# A minibinder for a GNAT family N-acetyltransferase from Pontibacter

Target sequence: MEAVQTALETEELLLVPLTLEQMENFNENPEKITASLGVKDHTLFNPQPLYNLNSNFILPRLRKASSTDQAYNTRWLAISKDLNRVVADFLIKKGPDEEGEIEIGYGVYPKYERKGWMTKVVAGFLQWAQDQPRITTVMAETAKENISSIKVLQKNGFILSRETEKFFYWRKKVD

Starting binder: MTTEERARKAIGEYLTKDYMELMKEAGSTDVEAVVEALMEVAELAMKRIDLQTVHRIQYLIEQLEEEAKQ

Predicted starting complex, target first:
């Protein structure tokens, strides 16, 4: 694994924003990504909705991004050092805006649920975000029924800031 | 209960041991209808880039389709 690519290393995790070259290969040649990261084969989970997210949302934004903006416009993988496997992914869905706010989306892979990984991944991402002068606040949205995601955010010190009929909106200052 | 409401309940209970019991209560031996409802929720979740919900739904669809082939 290339040390330059890892944006944050914790005791248990490597958090890795994928490069444009890796994202260009994600849908059709995922083995090139696992090889370049040095993780076990067939760890990447890419069902059709995520395949479409790569093509229709991530790649168009990433191709236009400057070199300093790539981490804000790509898919991130969370790698367990002990398992040598990808356990989760996430991305910055919006921002940073002029006030330094970003919004994240995230998901633990199903076989790694209920083992605390997503809590640790969000904690690690917040450590990275604290070091970014462009970021002041991390935001997230949860469906009210998604109890596990609510708990992940609460454990990471997010504060409920707004709600609608179906959704909670969360904020964490990192500046 | 609307299709969206049923699918949201199934996602929230995805990892409970009682999911198959909820399918029985809905009278659903019609796996295709359940899969279609789950796919609709996955599309809504993806519009919000809710990766957790999408991961759960796709895994559940794979399990249901695998069981239906038996």
């Amino acid at each position: 694994m290339e040390a330059v690519q890892t944006a944050l290393e914790t005791e248990e995790l490597l958090l890795v924003p994928l490069t444009l070259e890796q994202m260009e290969n994600f849908n059709e040649n995922p083995e090139k990504i696992t090889a370049s990261l040095g993780v076990k084969d067939h760890t990447l989970f890419n069902p059709q909705p995520l395949y479409n997210l790569n093509s229709n949302f991530i790649l168009p934004r990433l191709r236009k991004a400057s070199s300093t903006d790539q981490a804000y416009n790509t898919r991130w993988l969370a790698i367990s050092k002990d398992l040598n496997r990808v356990v989760a992914d996430f991305l910055i869905k919006k921002g940073p805006d002029e006030e330094g706010e970003i919004e994240i989306g995230y998901g633990v892979y199903p076989k790694y649920e209920r083992k605390g990984w997503m809590t640790k991944v969000v904690a690690g991402f917040l450590q990275w975000a604290q070091d970014q002068p462009r970021i002041t606040t991390v935001m997230a949205e949860t469906a009210k029924e998604n109890i596990s995601s609510i708990k992940v955010l609460q454990k990471n010190g997010f504060i409920l800031s707004r709600e609608t009929e179906k959704f909670f909106y969360w904020r964490k200052k990192v500046d | 209960m609307t299709t969206e409401e049923r699918a949201r309940k199934a996602i929230g209970e995805y990892l409970t041991k009682d999911y198959m019991e909820l399918m029985k209560e809905a009278g659903s031996t019609d796996v295709e209808a359940v899969v279609e409802a789950l796919m609709e929720v996955a599309e809504l979740a993806m519009k919000r880039i809710d990766l957790q919900t999408v991961h759960r739904i796709q895994y559940l669809i794979e399990q249901l389709e695998e069981e239906a082939k038996q």

All structures and binding effects here, however plausible, were computed rather than measured.

## Helices 2 and 4 and the target's loops

The first variant, E13→D, shortened a binder helix 2 residue that had no persistent target contact. Predicted affinity was essentially unchanged. D13 lay against target E145, with no evident benefit.

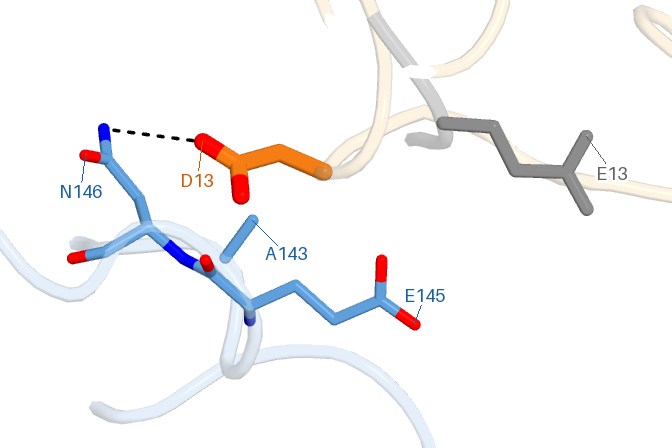
E13→D near target A143, E145 and N146, with the old side chain gray, the new one orange and target residues blue. In every panel, a dashed line is a polar contact in that particular model; only those that persist from model to model count as bonds in the text.

Q52→V replaced a helix 4 glutamine that rested on target G107 and hydrogen-bonded to E113 and the backbones of Y106 and V108. The variant ranked lower than the starting design, and its placement became uncertain. Valine has no polar side chain and sits poorly in helices, either of which may have mattered.

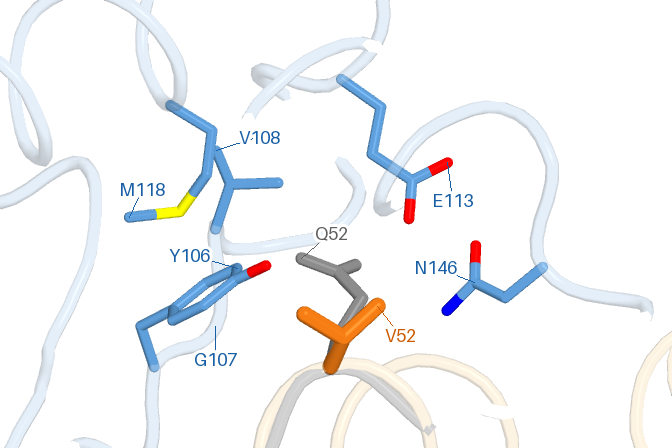
Q52→V beside target Y106, G107, V108 and E113.

T16→S trimmed a helix 2 residue that only grazed target R114. The ranking held about level. Serine made no lasting contact, suggesting that the original touch was worth little.

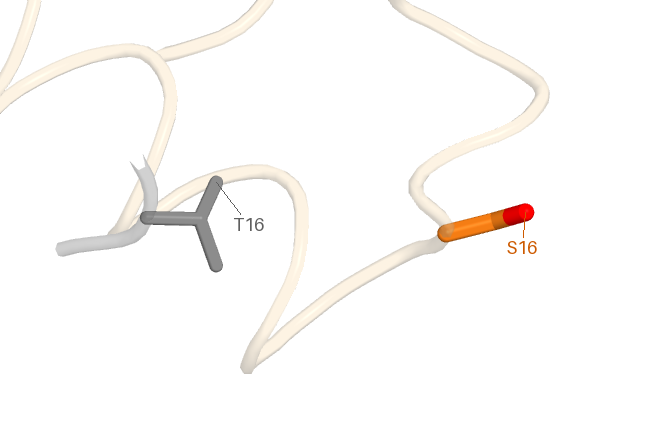
T16→S, with no target residue close enough to show.

R8→W + R48→Y + I49→V + R56→V altered three arginines and a loop isoleucine. Binder R8, R48 and R56 had formed salt bridges with target E145, E141 and E113, respectively, while I49 nestled against target L53, F57, L91 and K93. Predicted affinity was far lower, and no reliable binding mode emerged. Removing positive charges opposite glutamates was a plausible cause, though no single substitution could be blamed.

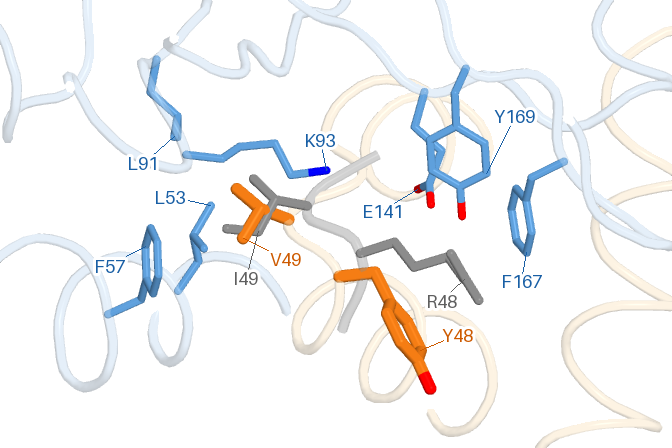
I49→V and R48→Y among target L53, F57, L91, K93, E141 and F167.

R56→A removed just the helix 4 arginine, which paired with target E113 and hydrogen-bonded to N146 and S148. This was predicted to weaken binding. The complex could not be modelled with confidence, probably because alanine supplies neither the charge nor the reach for those interactions.

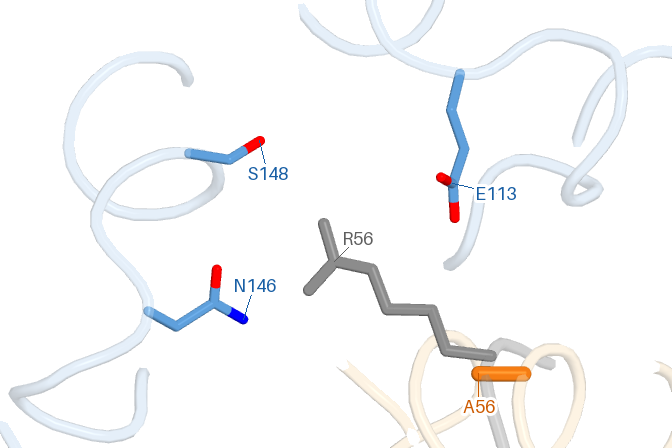
R56→A near target E113, N146 and S148.

## The surface around target E145

Y14→W enlarged a helix 2 aromatic residue that had merely brushed target E113. The variant ranked far higher and became the current lead. W14 settled against target A143 and F167, and binder residues 13 and 14 both made backbone-mediated hydrogen bonds with E145. E13 also leaned on that glutamate despite their like charges, while binder R56 lost its bond to N146. The broad indole ring probably anchored helix 2 by covering a nonpolar patch.

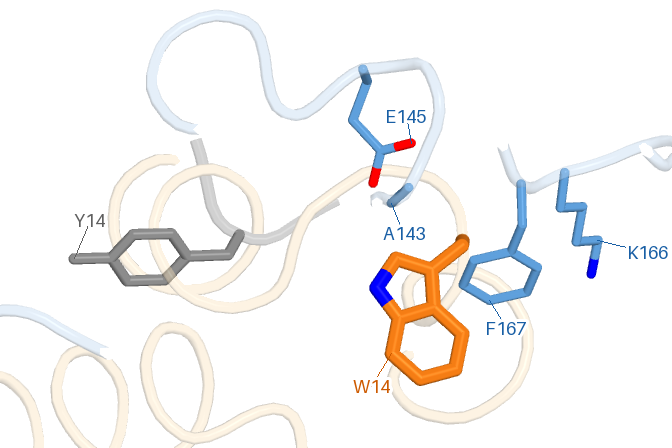
Y14→W beside target A143, E145, K166 and F167.

E13→D was then tested alongside W14, where E13 now touched and hydrogen-bonded to target E145. It was inferior to the current lead by the score. D13 kept the backbone hydrogen bond but lost the packing, which perhaps outweighed any relief from separating like charges. A substitution's effect could thus depend on its neighbors.

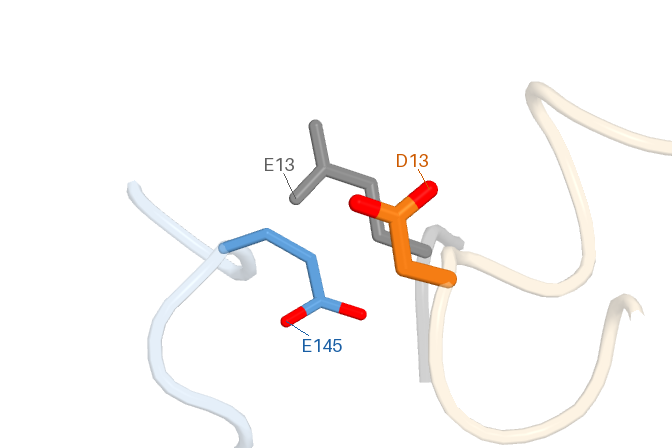
E13→D beside target E145.

E43→N + R48→Q + H55→R + Y59→F spanned helices 3 and 4. Binder E43 had hydrogen-bonded to target N52, and R48 had engaged target K93, E141, F167 and Y169. H55 had bonded to target D89 beside G107, Y109 and P110, and Y59 had touched target P110 and K111. Predicted affinity fell sharply, leaving the binder's position unresolved. Glutamine could not replace the salt bridge to E141, and arginine may have fitted the histidine site poorly, but the effects were inseparable.

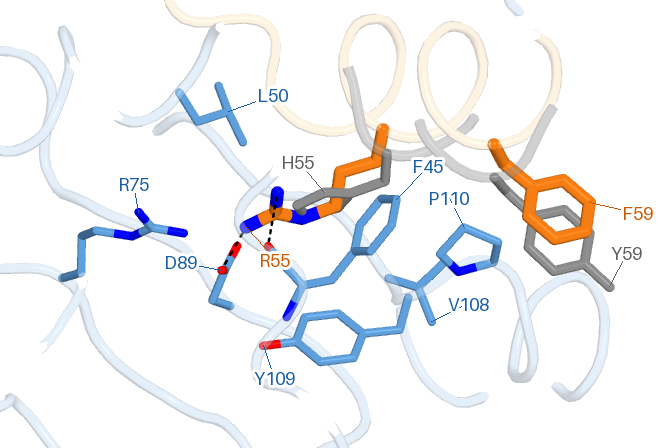
H55→R and Y59→F near target R75, D89, Y109 and P110.

E13→M put an uncharged side chain in place of the glutamate lying against target E145. The variant ranked much lower. M13 had no stable contact, and W14 lost its hold on target A143, E145 and F167. Binder R8 paired with E145 instead, and E4 reached target K166. Removing the apparent charge clash seemed to have displaced helix 2.

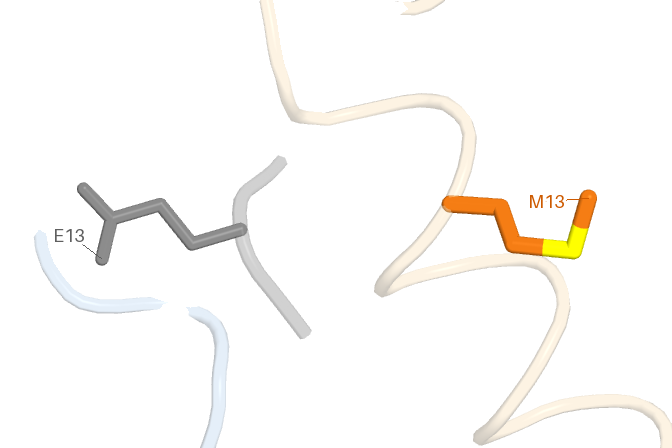
E13→M, with no target residue within drawing range.

## Helix 3 and the adjoining hydrophobic surface

M20→K + M46→L + I49→F + H55→Y changed one binder residue away from the interface and three within it. M46 had covered target P49, L50 and L53, I49 had met target L53, F57, L91 and K93, and H55 had bonded to target D89. The combination was predicted to weaken binding greatly. K20 made no contact, L46 and F49 kept their predecessors' partners, and Y55 added target P47, L50 and a hydrogen bond to R75. Binder E13, however, left E145. The larger rings may have shifted the binder, although the local contacts did not explain the loss.

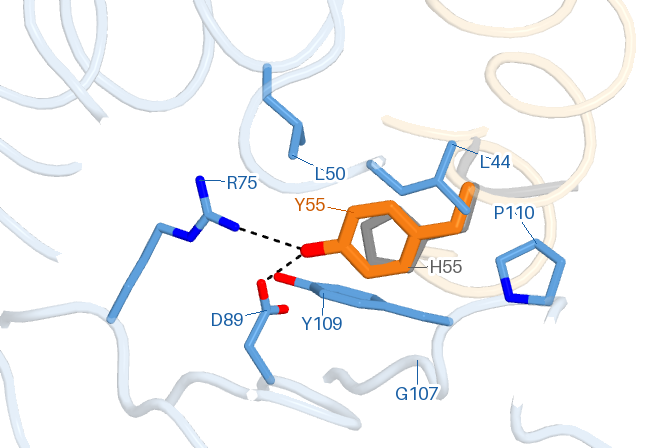
H55→Y among target L50, R75, D89, Y109 and P110.

M46→A cut back the helix 3 methionine covering target P49, L50 and L53. Predicted affinity was lower. Alanine reached only P49, and although binder I49 gained target G105, E13 again lost E145. Reduced hydrophobic cover or the change at helix 2 could have been responsible.

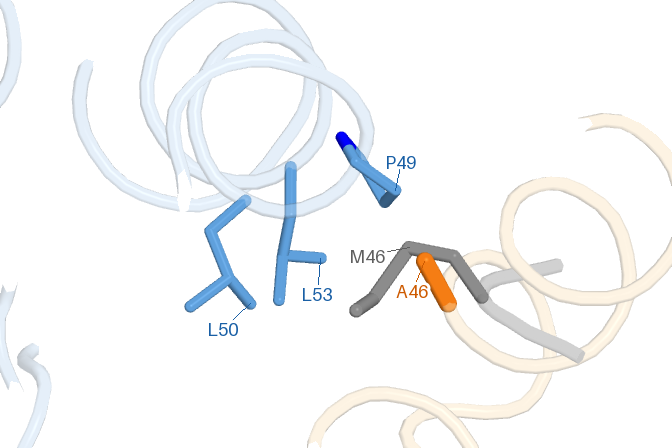
M46→A opposite target P49, L50 and L53.

E13→D + T16→V + M46→A + Y59→N revisited the binder's contacts with target E145 and the P49, L50 and L53 patch. It also changed T16, by then out of contact, and Y59, which lay on target P110 and K111. The variant was superior by the score and became the current lead, although two of its substitutions had each ranked lower alone.

D13 retained all of glutamate's interactions with E145, V16 stayed clear of the target, A46 skimmed L53, and N59 kept P110. Binder L51 gained a backbone hydrogen bond with target Y106, I49 reached G105, and E43 rested on N52, while Q52 lost target G107, V108 and E113. The smaller side chains may have let the binder reseat against the target's strand, but no substitution could be credited individually.

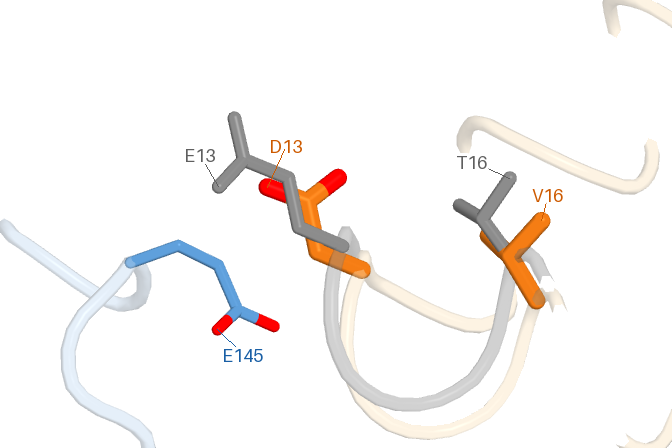
E13→D and T16→V, shown with target E145.

## Helix 4 and the target's strands

E65→R reversed a charge on helix 4 at a position with no regular target partner. Predicted affinity scarcely moved. Arginine found no partner either, consistent with a position outside the interface.

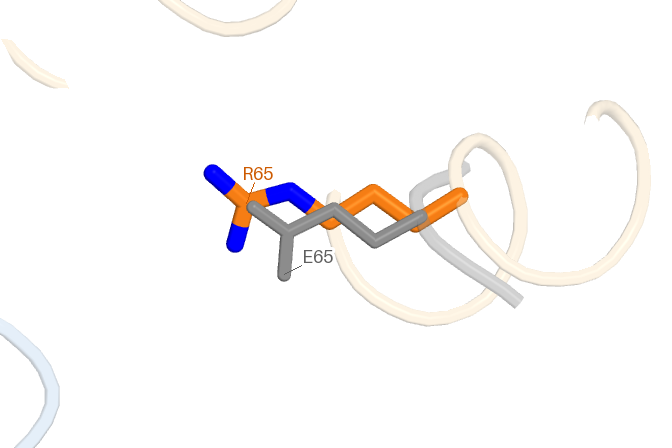
E65→R, with no target residue near enough to appear.

W14→N + M39→R + I49→F + H55→Y replaced the binder's tryptophan on target A143 and F167 and its methionine on target Q48 and P49. It also enlarged I49, beside target L53, L91, K93 and G105, and H55, the partner of target D89. The variant was far inferior by the score. N14 hydrogen-bonded to target E145 and K166 but left the nonpolar patch, and R39 made no sustained contact. F49 reached target F57 and Y55 bonded to R75, while binder R48 lost K93 and L51 lost F90. The new polar bonds probably could not repay the lost hydrophobic cover, though the causes were not separated.

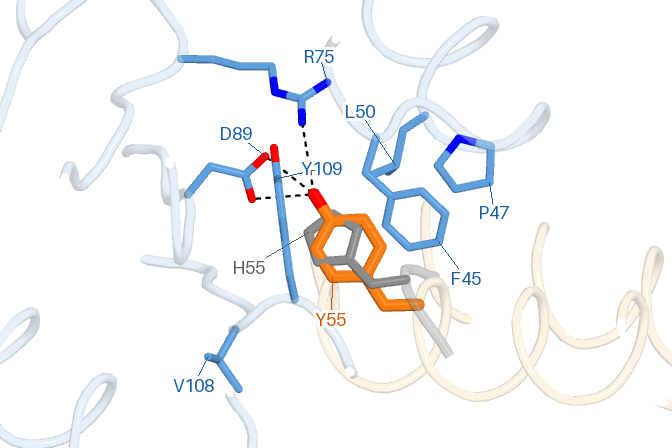
H55→Y among target F45, P47, L50, R75, D89 and Y109.

R48→Y + L51→V + Q52→R + R56→Y removed the binder arginines paired with target E141 and E113. It also replaced L51, which touched target D89 and F90, and Q52, which bonded to target N146. Both had formed backbone hydrogen bonds with target Y106. Predicted affinity was much lower, and no dependable complex was obtained. Losing the salt bridges while disturbing the contact along the strand was a likely explanation.

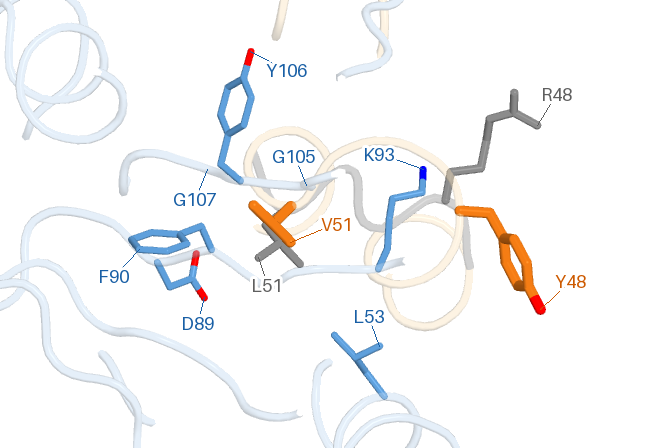
R48→Y and L51→V near target D89, F90, K93, G105 and Y106.

## What the target favors

The best design carried E13→D + Y14→W + T16→V + M46→A + Y59→N. It ranked far higher than the start, with a confidently modelled interface.

Final binder: MTTEERARKAIGDWLVKDYMELMKEAGSTDVEAVVEALMEVAELAAKRIDLQTVHRIQNLIEQLEEEAKQ

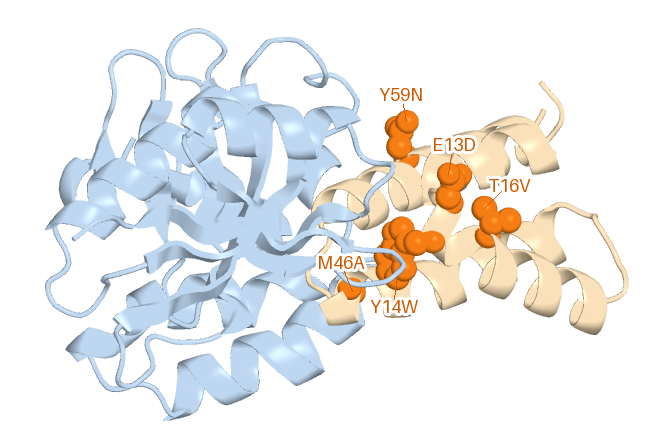
The final complex, with the target pale blue, the binder pale orange and side chains that differ from the start as orange spheres.

The predictions favored tryptophan at binder position 14, over target A143 and F167, as the clearest single gain. Beside it they preferred an acidic residue at 13 to methionine, despite the nearby target E145. They also supported arginine at 56, facing target E113, and glutamine at 52, beside target Y106.

Evidence from combined substitutions favored keeping binder R48 for target E141, aliphatic I49 and L51 for the surface around target L53, F90 and L91, and H55 for target D89. Binder positions 16 and 65 tolerated the changes tried, whereas A46 and D13 belonged to an improvement only within their combination.

The predictions argued against removing the salt bridges at 48 and 56, placing a small polar residue at 14, or installing larger aromatics at 49 and 55 together, even where these added contacts.